Minibinder variants against an antibiotic biosynthesis monooxygenase

The target was an antibiotic biosynthesis monooxygenase from Pseudomonadota.

Target sequence: MTLHAFATITPKPAHFDDARAAICNIVQRTRDETGCLAFNLLENRDQGTLHLSENWADRPALDAHYAKDYTKEVFAQYEDWLAEPVAITFMQAVEVA

Starting binder sequence: EELSVDELFRLAREGREEAREYLIRYFKEVGHSEDEARYKALVLMIARSKRFFEKALRRYLGE

All structures and binding outcomes described here came from a structure prediction model, and none was measured.

The first variant was F52Y/R59I, in binder helix 4. Phe52 had rested against target Glu79, while the binder's Arg59 had formed a salt bridge with target Glu84 and touched Pro85. Predicted affinity increased, and this became the working design. Tyr52 stayed against Glu79, and Ile59 kept Pro85 without the salt bridge, suggesting that this charge pair was dispensable.

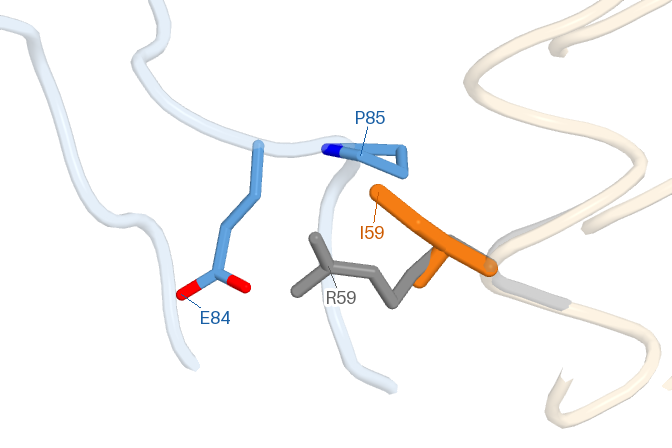
R59I beside target Glu84 and Pro85, with the old side chain in gray, the new one in orange and target residues in blue. Here and below, any dashes link polar atoms that lie close in one sampled model; only those that persist from model to model count as bonds in the text.

Y39F/I59F changed Tyr39 in helix 3, which lay against target Tyr66, Phe75, Val86 and Ile88, and Ile59, which touched target Pro85. The variant scored above the working design and replaced it. Phe39 kept the same neighbors, and Phe59 spread across target Glu84, Pro85 and Ala87. Removing a hydroxyl from a hydrophobic patch or covering more surface at 59 could each explain the gain.

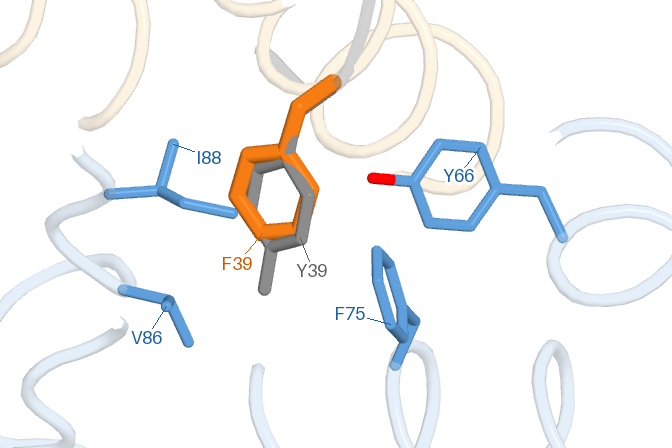
Y39F among target Tyr66, Phe75, Val86 and Ile88.

In D35F/S49N, the old Asp35 had paired with target Arg59 and touched Leu3 and Phe90, and loop residue Ser49 had hydrogen-bonded to target Glu79. The variant was predicted to bind far worse and was dropped. Asn49 preserved the hydrogen bonds, but Phe35 could only lie against its neighbors, and binder Arg38 lost its salt bridge to target Asp63. Disrupted charge pairing was a likely cause.

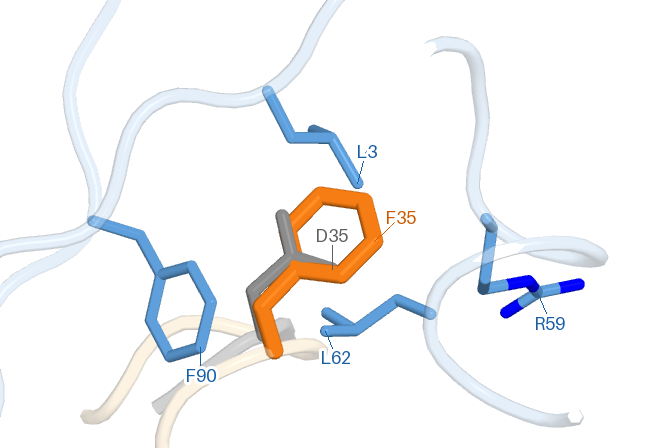
D35F with target Leu3, Arg59, Leu62 and Phe90.

F39V/A56W altered Phe39, in the target's hydrophobic patch, and Ala56, on target Pro85. It was inferior by the score. Trp56 reached target Phe75, Leu82 and Val86, while Val39 exchanged Phe75 and Val86 for target Leu62 and Phe90. Binder Leu42 also left Phe75, so helix 3 may have settled less favorably.

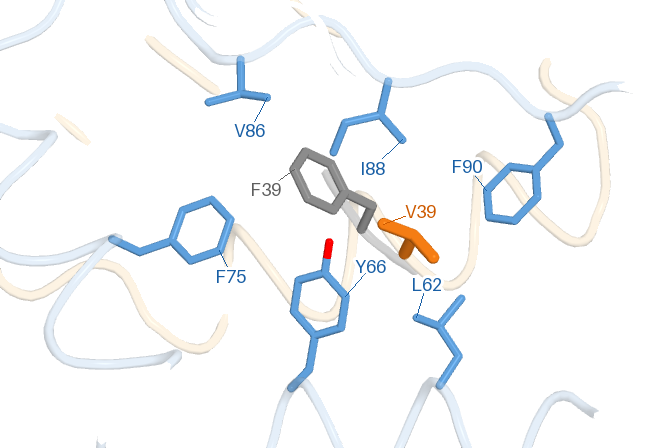
F39V amid target Tyr66, Phe75, Val86 and Ile88.

E36Y/F39N replaced Glu36, which lay on target Phe90, along with the Phe39 ring in the patch. Predicted affinity decreased. Tyr36 only grazed the target, and Asn39 hydrogen-bonded to target Tyr66 and met Phe90 but gave up Phe75, Val86 and Ile88. A small polar side chain probably suited this nonpolar surface poorly.

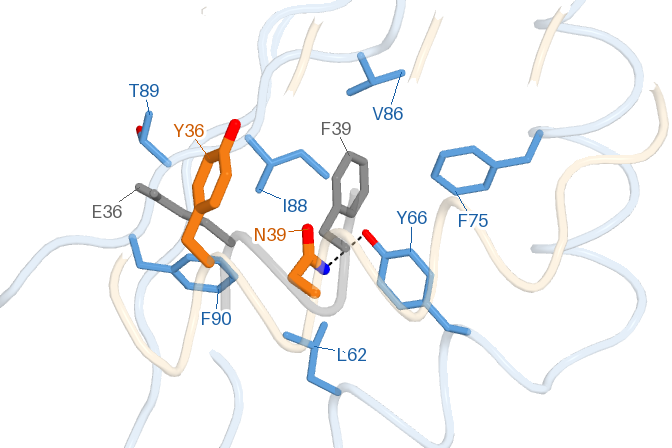
F39N and E36Y near target Tyr66, Phe75, Ile88 and Phe90.

Before R38Y/Y52D, binder Arg38 lay alongside target Arg59 and paired with Asp63, and Tyr52 covered target Glu79 and Pro85. The variant scored far below the working design. Tyr38 retained only the Arg59 contact, and Asp52 put a negative charge beside Glu79. Repulsion there may have contributed, as may the packing lost by binder Val43 and Ile46.

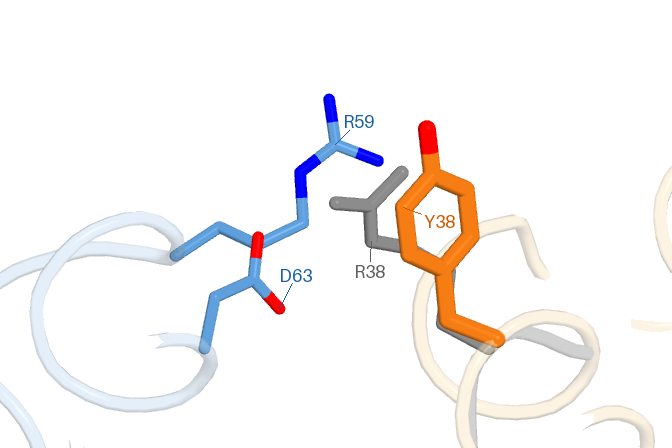
R38Y next to target Arg59 and Asp63.

E34D/F59K shortened Glu34, which only brushed target Arg59, and removed the binder's Phe59 ring from target Glu84, Pro85 and Ala87. It was predicted to bind worse. Asp34 gained a salt bridge to Arg59 and Lys59 one to Glu84, but the Ala87 contact went, as did the pairing of binder Arg38 with target Asp63. The new charge pairs apparently did not cover those losses.

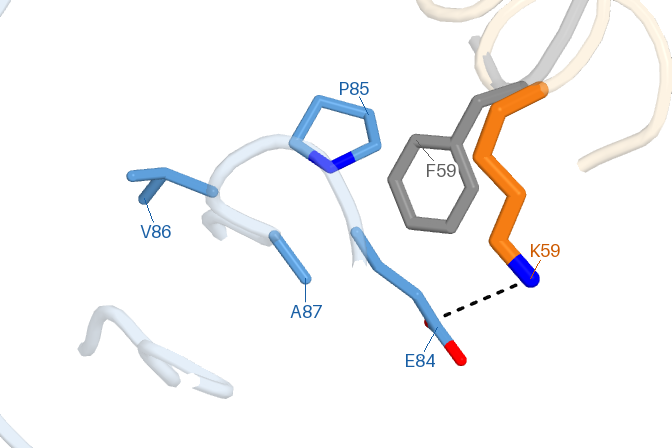
F59K with target Glu84, Pro85, Val86 and Ala87.

F39V/A47Y changed Phe39 in the patch and loop residue Ala47, which scarcely reached target Glu79. The pair was predicted to be damaging. Tyr47 lay against target Phe75 and Glu79, but Val39 lost target Phe75 and Val86, and binder Leu42 again left Phe75. In both valine variants, bulk added elsewhere seemed unable to make up for the altered packing.

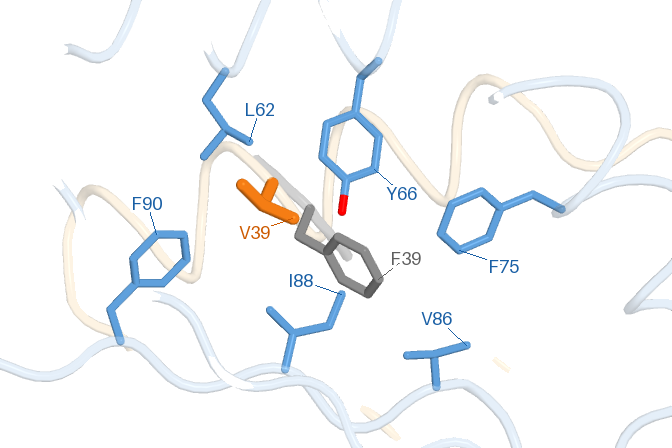
F39V surrounded by target Leu62, Tyr66, Phe75, Val86, Ile88 and Phe90.

Y52N/Y60R replaced two tyrosines of helix 4. Both had touched target Pro85, with Tyr52 also on target Glu79 and Tyr60 hydrogen-bonded to the backbone of target Val86. Predicted affinity decreased sharply. The binder could not be placed reliably, so no new contacts could be read, though losing both rings around Pro85 was a plausible cause.

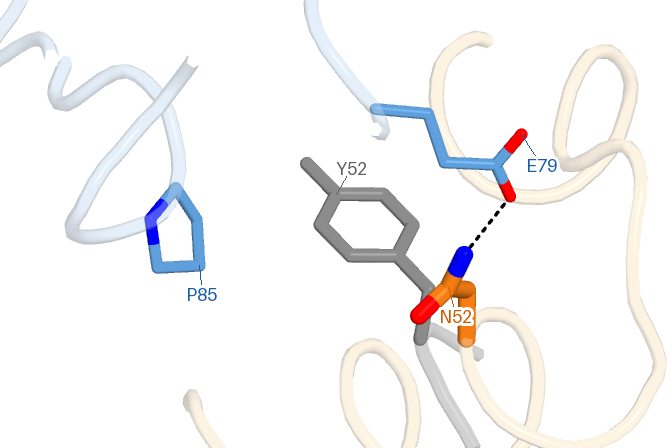
Y52N with target Glu79 and Pro85.

R38M/F59L exchanged Arg38, the partner of target Asp63, and Phe59, which spanned target Glu84, Pro85 and Ala87. By the score it was far inferior. Met38 touched target Arg59 without a salt bridge, and Leu59 reached only Pro85. Reduced coverage at binder position 59 may have mattered, but its effect could not be separated from that of Met38.

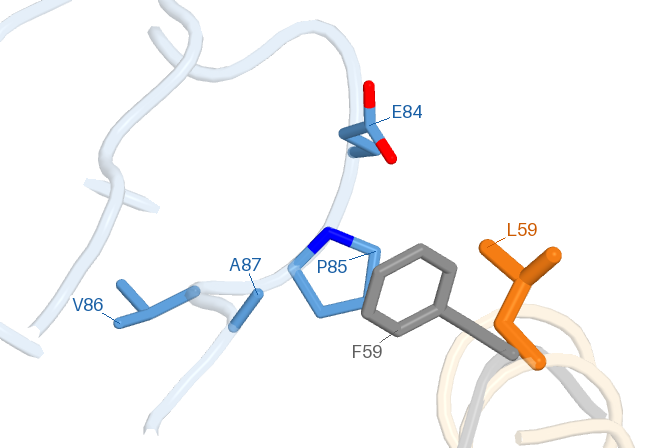
F59L beside target Glu84, Pro85, Val86 and Ala87.

In E36M/A56Y, Glu36 had touched target Phe90 and Ala56 had touched target Pro85. The variant scored far below the working design. Met36 added target Ile88 and Tyr56 reached target Glu79, while binder Ser49 lost its hydrogen bonds to Glu79. The larger residue at 56 may have crowded the loop away from that glutamate.

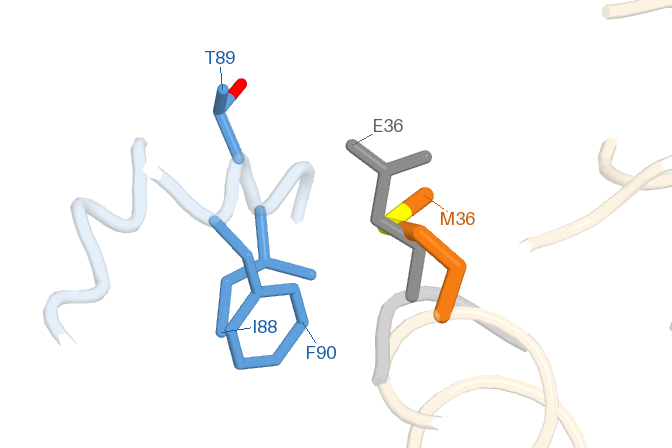
E36M near target Ile88, Thr89 and Phe90.

D35W/R38W put tryptophans in place of Asp35 and Arg38, which had paired with target Arg59 and Asp63 respectively. It was predicted to be very damaging. Trp35 kept the old neighbors, and Trp38 lay across target Arg59, Leu62, Tyr66 and Phe90 and hydrogen-bonded to Asp63. However, both salt bridges disappeared, and binder Leu42 and Val43 left target Phe75, suggesting that the bulk displaced helix 3.

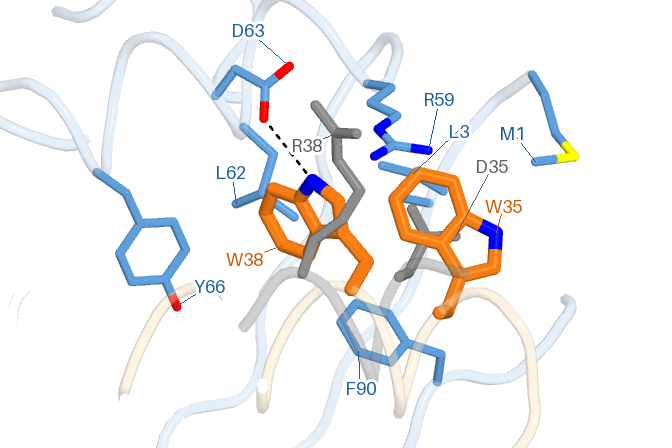
R38W and D35W with target Leu3, Arg59, Asp63, Tyr66 and Phe90.

E36F/R48T changed Glu36, on target Phe90, and loop residue Arg48, which hydrogen-bonded to the backbone of target Ala76 and formed salt bridges with Glu79 and Asp80. A large decrease in predicted affinity followed. Phe36 added target Ile88 and Thr89, and Thr48 still hydrogen-bonded to Glu79, but the salt bridges and binder Ser49's hydrogen bonds were gone. A loosened loop was a likely explanation.

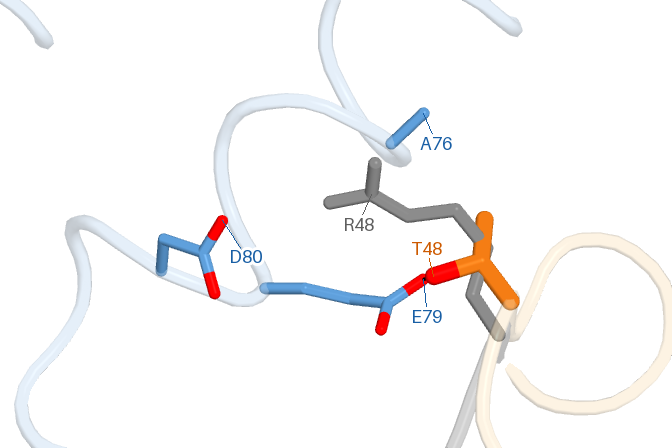
R48T beside target Ala76, Glu79 and Asp80.

F39L/I46K altered two binder residues on target Phe75, with Ile46 also touching target Lys72 and Ala76. The variant was predicted to bind much worse. Leu39 held only target Tyr66 and Ile88, and Lys46 made little contact. Trading a well-seated hydrophobic side chain for a positive charge near Lys72 was probably costly.

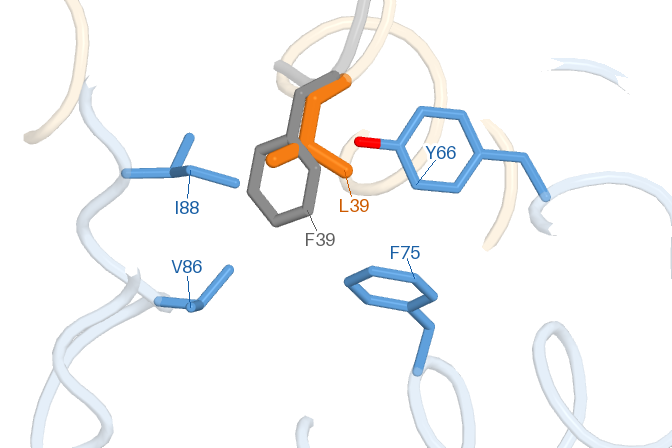
F39L among target Tyr66, Phe75, Val86 and Ile88.

R48P/Y52T replaced Arg48, bonded to target Ala76, Glu79 and Asp80, and Tyr52, on target Glu79 and Pro85. It was markedly inferior by the score. Both new residues touched only Glu79, Thr52 with a hydrogen bond, and binder Val43 and Ile46 lost packing. Proline has neither a charge nor a backbone NH, which likely undid the loop's bonds, and threonine appeared too short to reach Pro85.

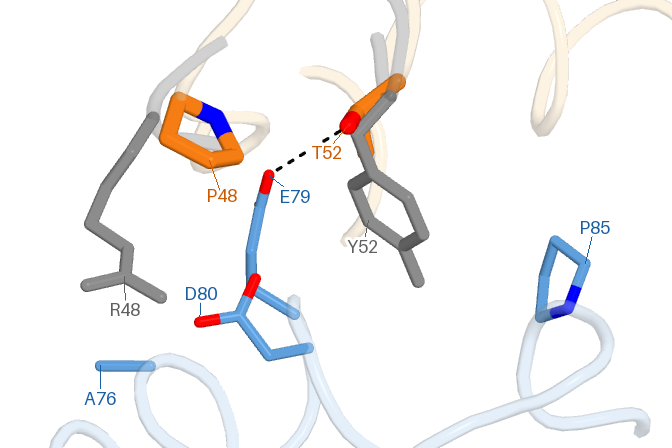
R48P and Y52T with target Ala76, Glu79, Asp80 and Pro85.

S49R/Y52R introduced arginines where Ser49 had hydrogen-bonded to target Glu79 and Tyr52 had covered Glu79 and Pro85. Predicted affinity decreased steeply. Arg49 gained a salt bridge to target Asp80 but kept only its backbone bond to Glu79. Arg52 lost Pro85 and approached target Lys12, so lost packing and repulsion may have outweighed the new pair.

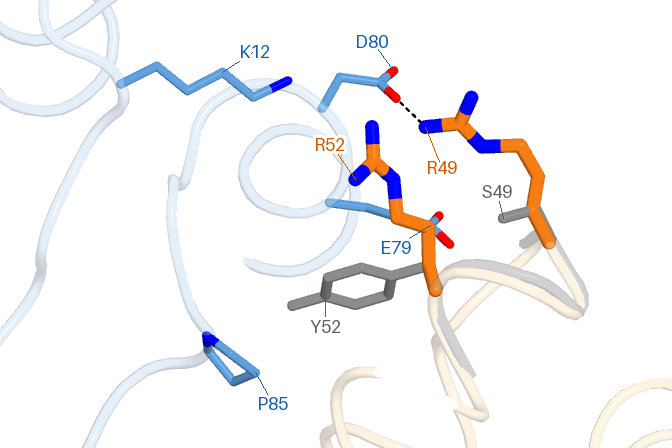
Y52R and S49R near target Lys12, Glu79, Asp80 and Pro85.

K40Y/Y52W changed Lys40 in helix 3, which had no consistent target contact, and Tyr52, on target Glu79 and Pro85. The pair was predicted to be advantageous and was carried into the working design. Trp52 kept both neighbors and added target Glu84, whereas Tyr40 only skimmed target Ile88. The broader ring at 52 may have helped, although neither mutation was tested alone.

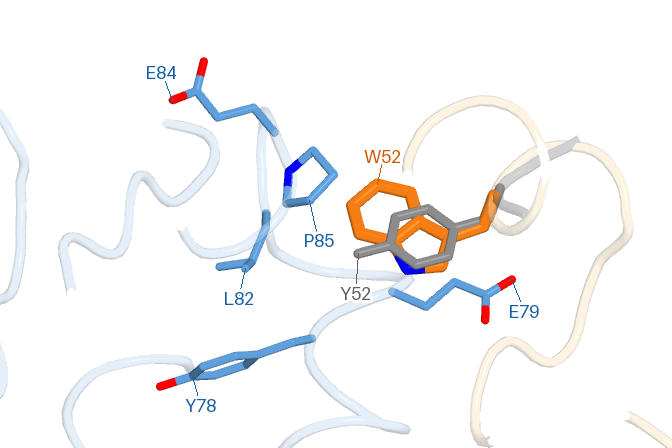
Y52W with target Tyr78, Glu79, Leu82, Glu84 and Pro85.

R38N/F39L, made on this new background, replaced Arg38, paired with target Asp63, and Phe39 in the patch. It scored about level with the working design and was not kept. Asn38 lost the salt bridge, and Leu39 touched target Leu62, Tyr66, Ile88 and Phe90. Binder Tyr40 now lay against Ile88 and hydrogen-bonded to its backbone, which may have compensated.

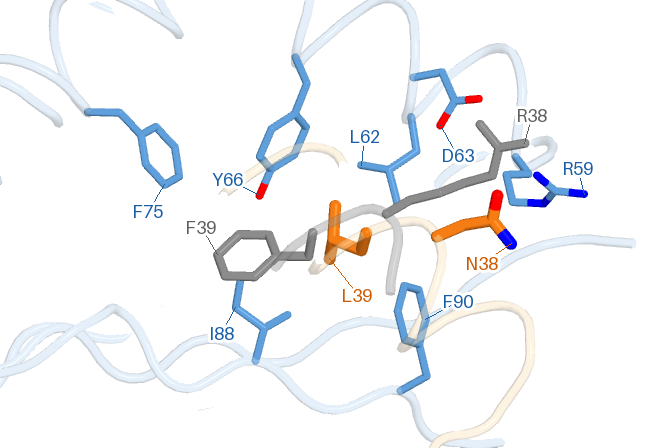
F39L and R38N near target Arg59, Asp63, Tyr66, Phe75 and Ile88.

The best design overall was Y39F/K40Y/F52W/R59F relative to the start. It scored far above the starting binder, and its interface was predicted with confidence.

Final binder sequence: EELSVDELFRLAREGREEAREYLIRYFKEVGHSEDEARFYALVLMIARSKRWFEKALRFYLGE

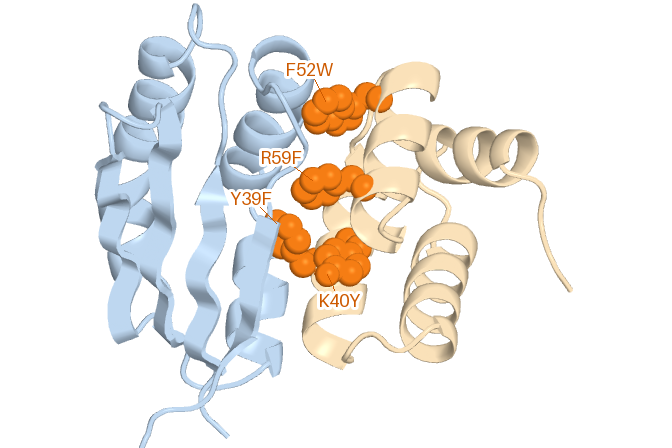
The final complex, with the target in pale blue, the binder in pale orange and side chains that differ from the start as orange spheres.

The predictions favored aromatic residues at binder positions 52, 59 and 60, gathered around target Pro85, with Tyr60 bonding to the backbone of target Val86. They also favored hydrophobic residues at 39, 42, 43 and 46 over the target's Tyr66 and Phe75 patch. Polar contacts flanked this core in the best design, with binder Arg48 and Ser49 holding target Glu79, and binder Asp35 and Arg38 pairing with target Arg59 and Asp63. Neither Arg38 nor Phe39 appeared essential, since Asn38 with Leu39 was predicted to be tolerated alongside Tyr40 and Trp52.

Because mutations came in pairs, the case against any single one remained tentative. The predictions disfavored variants with small or charged residues at binder position 52, valine or asparagine at 39, lysine at 46, or large rings at 35, 36, 38 or 56, as well as those that disturbed the loop at 48 and 49. Added bulk or a new salt bridge generally scored poorly when it came at the expense of existing packing or the loop's hydrogen bonds.